# Mutating a nanobody against a bacterial TusA family sulfurtransferase

Target sequence: MSFLDITGDVCPMTLVRVRMALEQVGPGQELEILMAPGEPVASIPRTLRDEGHEVVSVERDGGAFRVRVRKKA

Starting nanobody: QVQLQESGGGLVQAGGSLRLSCAVSGSTFSPDDMGWYRQAPGKQREFVASITSGGITLYRDSVKGRFTISRDNAKNTVYLQMNSLKPEDTAVYYCNALVIYGYDVTGIKLYWGQGTQVTVSS

Modelled complex:
Amino acid sequence: MSFLDITGDVCPMTLVRVRMALEQVGPGQELEILMAPGEPVASIPRTLRDEGHEVVSVERDGGAFRVRVRKKA
Amino acid sequence: QVQLQESGGGLVQAGGSLRLSCAVSGSTFSPDDMGWYRQAPGKQREFVASITSGGITLYRDSVKGRFTISRDNAKNTVYLQMNSLKPEDTAVYYCNALVIYGYDVTGIKLYWGQGTQVTVSS
């Protein structure tokens, strides 16, 4: 499972980095993303689902959120 | 209707301090996370600090050690103590509140305040 930490990034670099990471992930494989509370966790999972990916889980990791996304077929 | 109201902004000299406050109204529940973002002219809004209802904090690296976030759960109010201010801290500071109705793509709701200006002169 691939991992990406975007807790230090600002919009729109957050989504750009997520999309770049997903390009390196095979269909049906997962990417785990660590992101800040607030804007990233409120928008990125929905955006990825709207693009056809599966949001497998959204979980807390301390003050941040850990999001698992399965790349669309 | 959930509303957030910031206060405490203003003009301060470099090296000075300010304390921001943000109160949440229009809700019968305490937000899961409260925090601050900031936006300088011509730049994107960036994360500053957050605090969970249990007191777990997260800070942007450039403010760590200078800024302290705290909250009063009984008042649904978050505070940002800003010390050792630099001209680079000049921005509109936005309070936010995150409410988690469920851990899925539709269960996380984000509310924003209208912002308060912080100006740090050299």
């Amino acid at each position: 499972m691939s991992f990406l930490d975007i807790t230090g990034d600002v919009c729109p670099m957050t989504l750009v980095r997520v999309r770049m990471a997903l390009e390196q992930v095979g269909p049906g494989q997962e990417l785990e993303i660590l992101m800040a509370p607030g804007e990233p966790v409120a928008s990125i999972p929905r955006t990825l689902r709207d693009e056809g990916h599966e949001v497998v889980s959204v979980e807390r990791d301390g003050g941040a959120f850990r999001v698992r996304v399965r790349k669309k077929a | 209707q959930v509303q957030l109201q910031e206060s405490g902004g203003g003009l301060v000299q470099a090296g000075g301090s300010l304390r921001l406050s943000c109160a949440v109204s229009g809700s019968t529940f305490s937000p899961d996370d409260m925090g601050w973002y900031r936006q300088a002219p011509g730049k994107q809004r960036e994360f500053v600090a957050s605090i969970t209802s249990g007191g777990i904090t997260l800070y942007r690296d450039s403010v760590k050690g200078r800024f302290t976030i705290s909250r009063d759960n009984a008042k649904n109010t978050v505070y940002l103590q800003m010390n050792s201010l630099k001209p680079e801290d000049t921005a509109v500071y936005y309070c936010n509140a995150l409410v988690i109705y469920g851990y899925d793509v539709t269960g996380i709701k984000l509310y924003w305040g209208q912002g308060t200006q912080v100006t740090v002169s050299s």

The site combined a target helix bearing V41, A42, P45, R46 and R49, the P37–G38 stretch before it, and neighbouring strands and turns including R60 and F65. The nanobody's CDR3 lay along the helix and strands, its framework met target P37, and its D33 formed a salt bridge with target R60. Numbering is sequential along each chain and follows no antibody scheme.

Every structure and binding outcome here was computed, not measured. Each candidate was compared with the parent, meaning the best design up to that point.

## L98M

L98M, in CDR3, left the modelled interaction essentially unchanged. Leucine had rested on target G38, whereas the longer methionine reached P37, V41 and F65. Contacts elsewhere both came and went, so the extra reach brought no net benefit, and the starting design remained the parent.

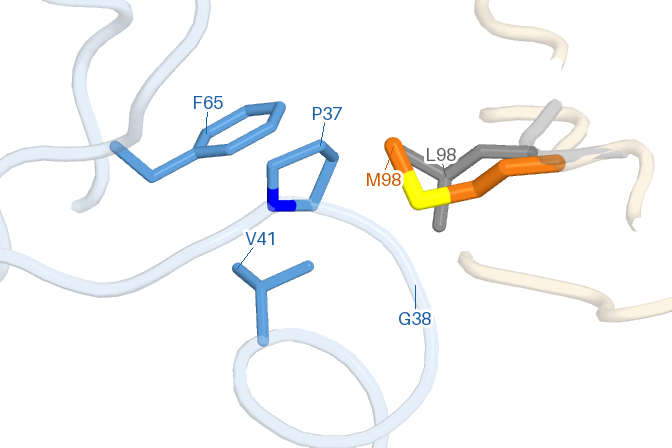
L98M beside target P37, G38, V41 and F65, with the old side chain gray, the new one orange and target residues blue. In every panel, a dashed line is a polar contact in that particular model; the text follows the consensus of the predictions, so the two can differ.

## T52S

The CDR2 mutation T52S gave a predicted gain and was kept. Threonine had grazed target R60, G62 and G63, while serine grazed only R60. Nearby, binder S50 now met target P37, and binder L58 met G63 and A64. Removing a methyl group may have let CDR2 settle closer.

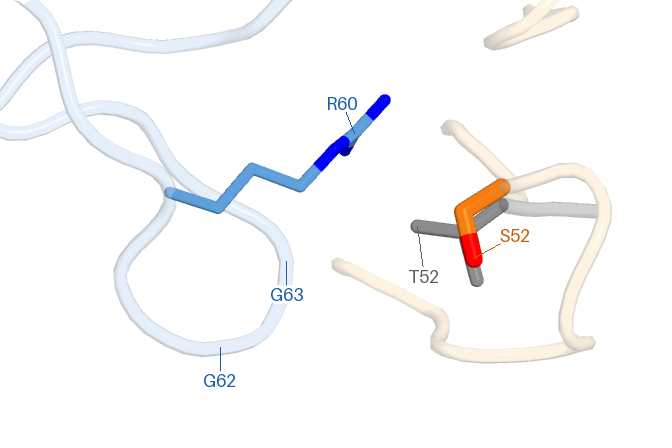
T52S with target R60, G62 and G63.

## V105P and K109E

With V105P and K109E in CDR3, the modelled interaction got stronger, and both were carried forward. Valine had lain against target P45, R46, R49 and V55. Proline sat on V55 and V58 instead, and neighbouring binder T106 occupied valine's former spot. K109 had lacked a steady partner, whereas glutamate formed a salt bridge with target R46. The shifted loop and the complementary charge could each have helped.

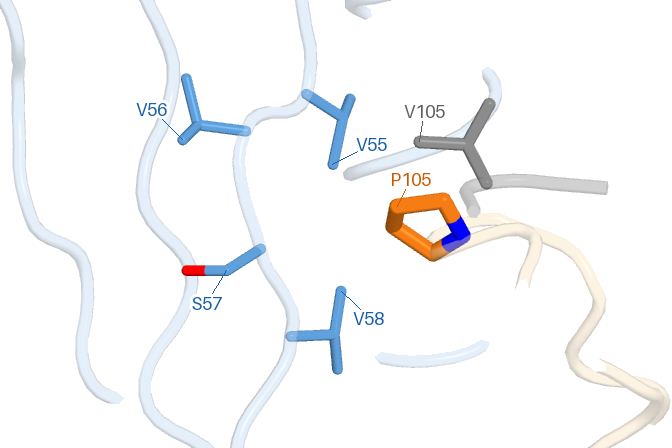
V105P near target V55, V56, S57 and V58, with the old binder laid onto the new pose.

## I56G

I56G, in CDR2, caused a large predicted loss and was discarded. Isoleucine had covered target G62, and glycine kept no steady contact. A target glycine leaves backbone exposed for a partner's side chain to lie on. Losing that cover, and perhaps loosening CDR2, probably explains the cost.

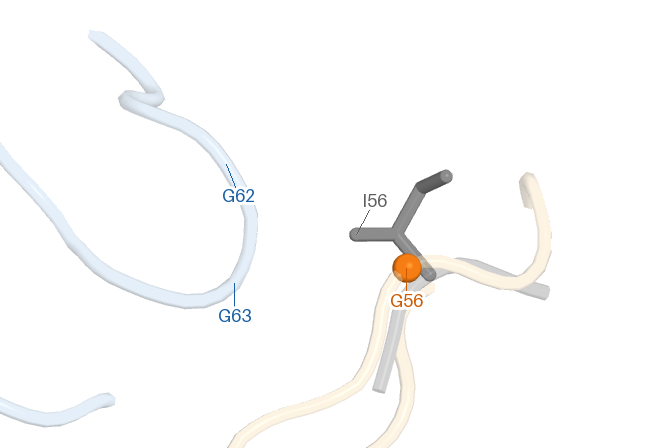
I56G with target G62 and G63.

## D32V and P105L

Pairing D32V in CDR1 with P105L in CDR3 made the modelled interaction much weaker, so the parent stayed. In the parent, D32 brushed target R60, and P105 lay on V55 and V58. The candidate could not be placed reliably on the target. It had lost both a negative charge near an arginine and proline's backbone restraint, and either might have mattered.

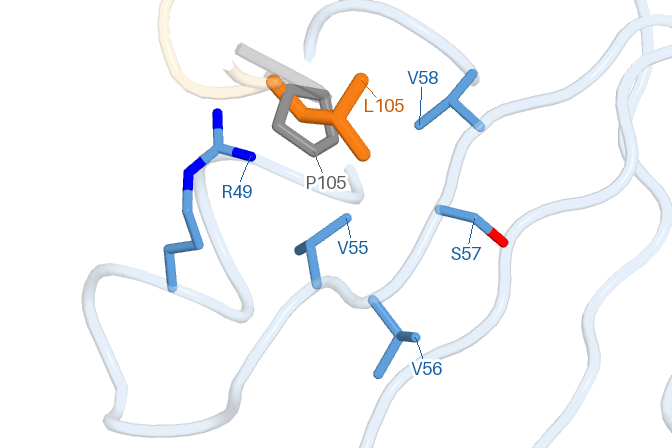
P105L with target R49, V55, V56, S57 and V58.

## L58F and I100V

A predicted loss followed L58F in CDR2 and I100V in CDR3, and neither was kept. The phenylalanine gave up leucine's contact with target A64, retained G63 and spread onto T7, A36 and P37. Valine, a carbon shorter than isoleucine, no longer reached target F65. That missing hydrophobic contact is a plausible cause, although the bulky ring may also have fitted poorly.

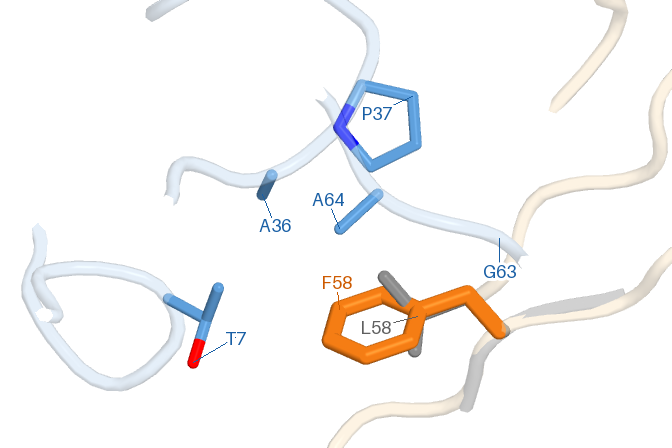
L58F with target T7, A36, P37, G63 and A64.

## S52D and T106L

S52D in CDR2 and T106L in CDR3 produced no clear predicted change, leaving the parent in place. Aspartate turned serine's glancing contact with target R60 into a salt bridge. Leucine preserved threonine's packing against target P45, R46, R49 and V55 and its backbone hydrogen bond to R46, but lost the hydrogen bond to R49. The effects may have cancelled, or both may have been small.

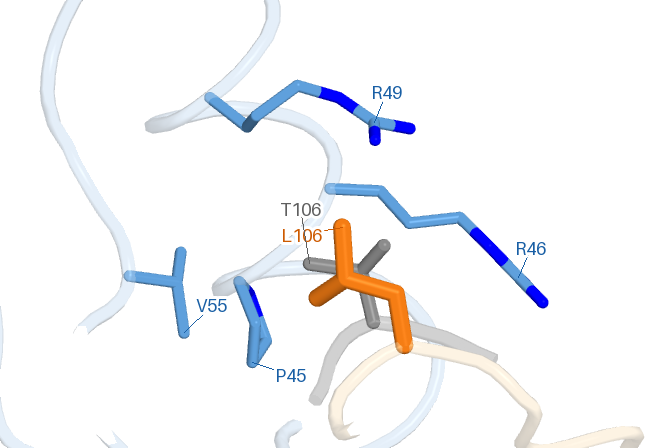
T106L with target P45, R46, R49 and V55.

## I108D

The modelled interaction became far weaker with the CDR3 mutation I108D, which was rejected. Isoleucine had covered target V41 and A42 while its backbone hydrogen-bonded to R46. With aspartate, no dependable binding arrangement emerged. Burying a carboxylate against nonpolar side chains is costly, and the nearby arginine apparently could not compensate.

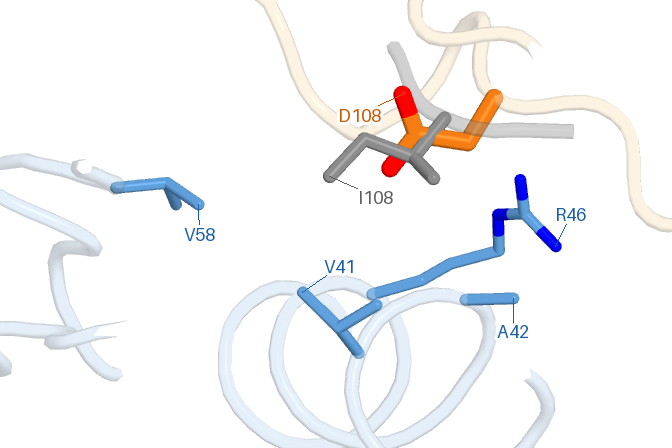
I108D with target V41, A42, R46 and V58.

## L58K and L98I

L58K in CDR2 with L98I in CDR3 brought a large predicted loss, and the parent was retained. Binder L58 had rested on target G63 and A64, and L98 on P37, G38 and V41. The candidate's position on the target was uncertain. Lysine's charge may suit that uncharged turn poorly, but this pair alone could not assign blame.

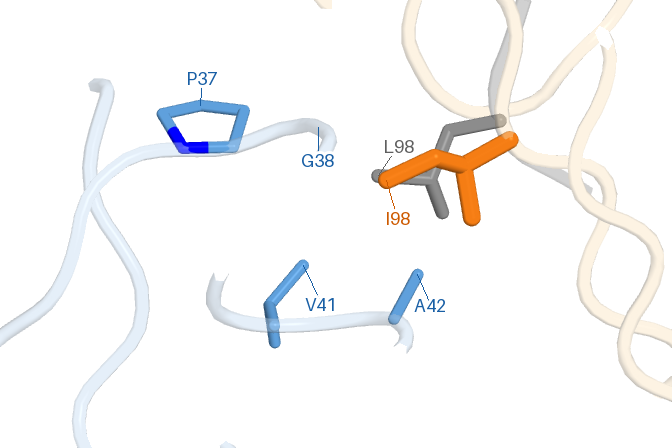
L98I near target P37, G38, V41 and A42, with the candidate laid onto the parent's pose.

## L98I and Y103G

L98I and Y103G, both in CDR3, yielded a predicted gain and defined a new parent. Isoleucine kept leucine's contact with target G38 and exchanged P37 and V41 for F65. Neither tyrosine nor glycine at 103 touched the target steadily, so any effect there was probably on loop shape. Isoleucine was evidently acceptable at 98, which casts suspicion on L58K in the previous candidate.

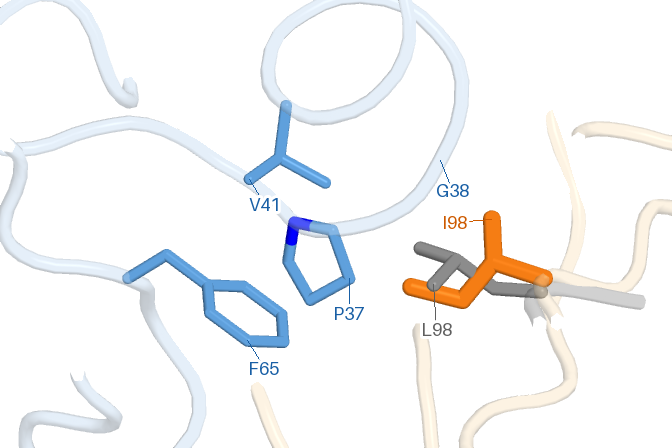
L98I with target P37, G38, V41 and F65.

## I98M

I98M weakened the modelled interaction, and isoleucine stayed. Methionine kept target F65 and added P37 and V41, but left G38, while binder D33 lost its own contact with F65. A compact, branched side chain seemed to fit this spot better than a long, flexible one.

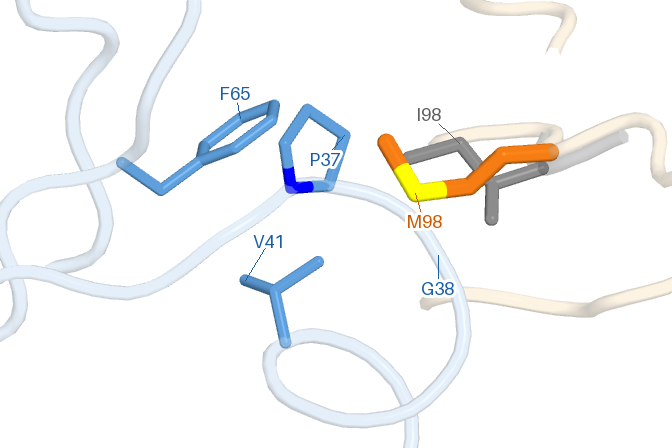
I98M with target P37, G38, V41 and F65.

## I98M and G102E

Combining I98M with G102E, also in CDR3, gave a predicted loss, and the pair was dropped. Methionine again traded target G38 for P37 and V41, and binder D33 again parted from F65. Position 102 had no steady contact before or after. The result resembled I98M alone, with no sign of rescue by glutamate.

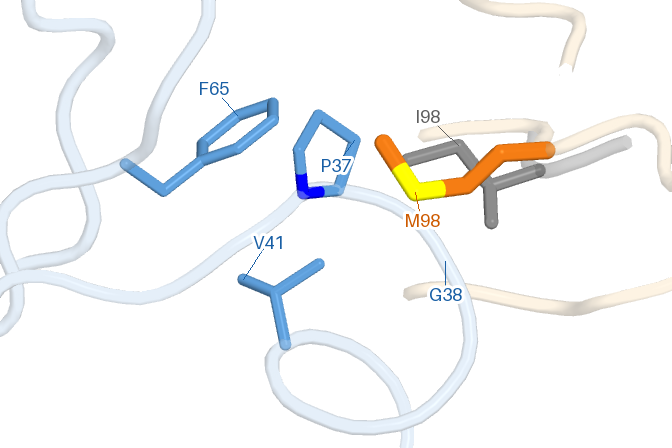
I98M, in the candidate carrying G102E, with target P37, G38, V41 and F65.

## F29R, S53R, I56T and V99Y

F29R in CDR1, S53R and I56T in CDR2, and V99Y in CDR3 together strengthened the modelled interaction, and all entered the parent. Threonine, branched like isoleucine, still covered target G62. The other positions made no steady contact in either form, so the contacts did not explain the gain, and no single mutation can be credited.

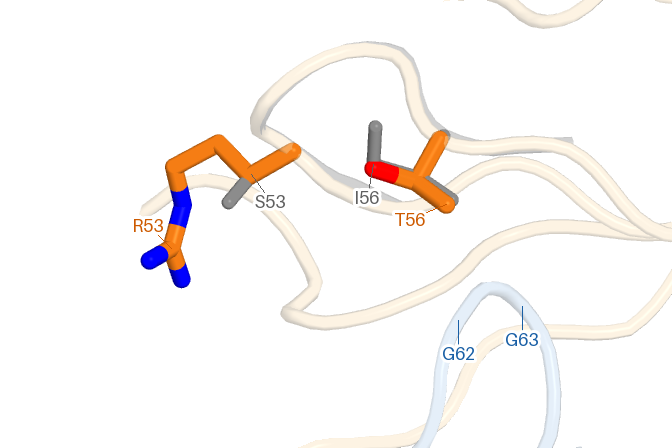
I56T and S53R with target G62 and G63.

## T56Q and I108L

T56Q in CDR2 and I108L in CDR3 led to a large predicted loss and were set aside. Glutamine still met target G62, and leucine still met V41 and A42. Elsewhere, however, binder I98 lost target F65, L110 lost E39 and Q44 lost V10, despite new contacts around target P37 and G38. Both mutations removed branching next to the backbone, which may have altered how the loops sat.

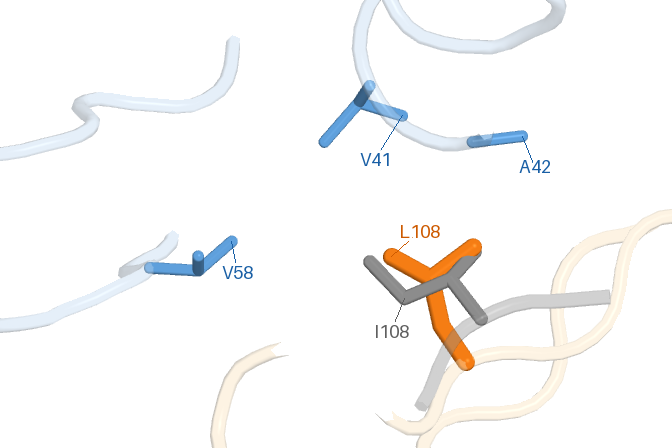
I108L with target V41, A42 and V58.

## S52Y, L58S, I98Q and P105N

The modelled interaction was far weaker with S52Y and L58S in CDR2 plus I98Q and P105N in CDR3, and none was kept. No trustworthy pose was found. Polar side chains had replaced L58 against target G63 and A64, I98 against G38 and F65, and P105 at the edge of V55 and V58. Tyrosine also added bulk beside target R60. Any of these could have contributed.

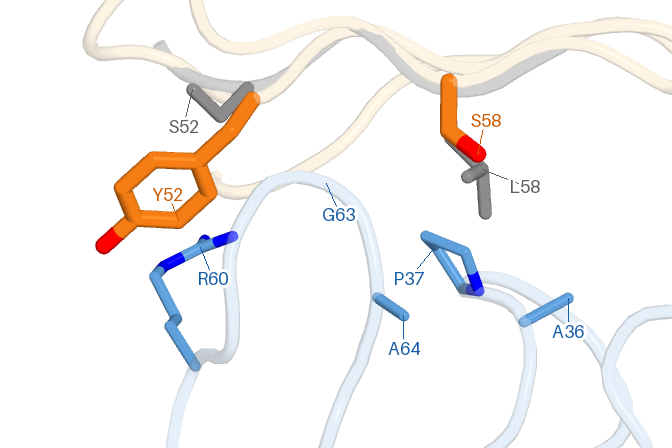
L58S and S52Y near target A36, P37, R60, G63 and A64, with the candidate laid onto the parent's pose.

## P105V

Restoring valine with P105V produced a predicted loss, so proline remained. Proline had only skimmed target V55 and V58, whereas valine returned to P45, R46, R49 and V55. Meanwhile binder T106 lost P45 and V55, and binder F47 lost target P37. Proline's value therefore seemed to lie in shaping the loop so that T106 could fill that spot.

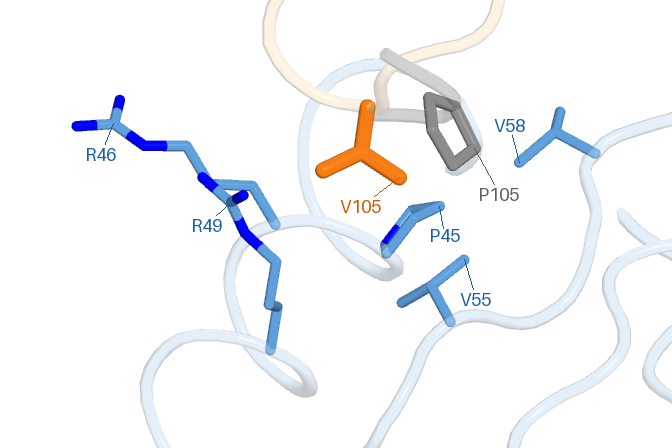
P105V with target P45, R46, R49, V55 and V58.

## N96D and I98V

N96D and I98V, both in CDR3, gave a large predicted loss and were not adopted. Position 96 only grazed target G38 in either form. Valine kept G38 but fell short of F65, and binder F47 lost target P37. The shorter side chain may have been responsible, as may a new negative charge near target E39.

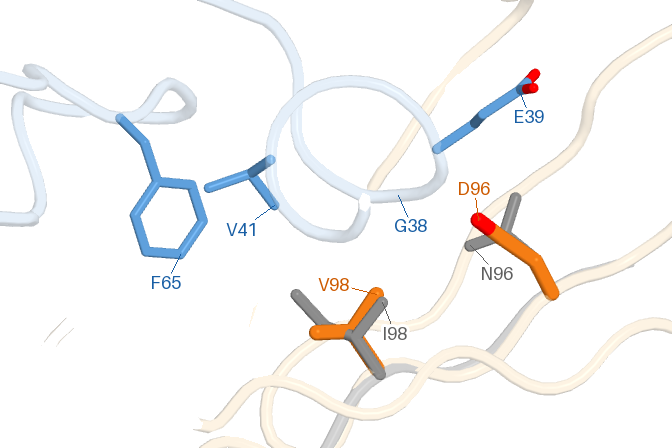
I98V and N96D with target G38, E39, V41 and F65.

## The resulting design

The best design carried F29R, T52S, S53R, I56T, L98I, V99Y, Y103G, V105P and K109E. It showed a large predicted gain over the start, with a confidently modelled interface.

Final nanobody: QVQLQESGGGLVQAGGSLRLSCAVSGSTRSPDDMGWYRQAPGKQREFVASISRGGTTLYRDSVKGRFTISRDNAKNTVYLQMNSLKPEDTAVYYCNAIYIYGGDPTGIELYWGQGTQVTVSS

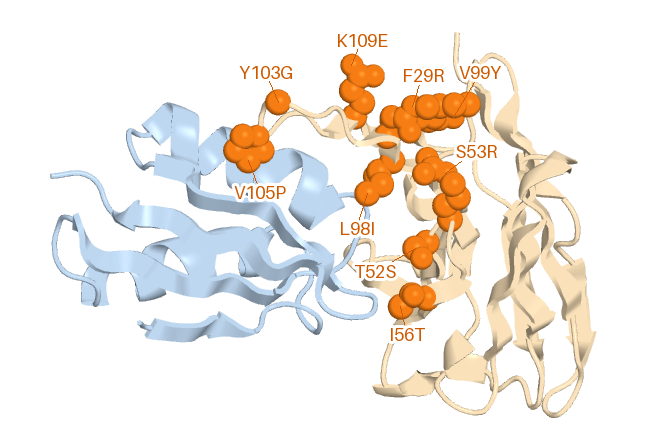
The final complex, with the target pale blue, the binder pale orange and side chains that differ from the start as orange spheres.

## What the predictions favored against this target

The predictions favored branched hydrophobic side chains at the centre: binder I98 on target G38 and F65, I100 on F65, and I108 on V41 and A42. Binder L110 and framework Y37, F47 and W112 covered the surrounding stretch of the target from A36 to A42. In CDR2, they favored a small serine at 52, threonine or isoleucine at 56 over target G62, and leucine at 58 against G63 and A64.

Around this core, binder D33 paired with target R60 and D104 with R49, while T106, apparently positioned by P105, hydrogen-bonded to R46 and R49. The salt bridge from binder E109 was not among the final contacts, and adding one at 52 came with no net predicted gain.

The mutations that the predictions most clearly disfavored were aspartate at 108, glycine at 56, methionine in place of I98 and valine in place of P105. Evidence from combined mutations also argued against shortening 98 or 100, putting polar or bulky residues at 58, and giving up the branching at 56 and 108. Matching the local shape appeared to matter more than touching additional target residues.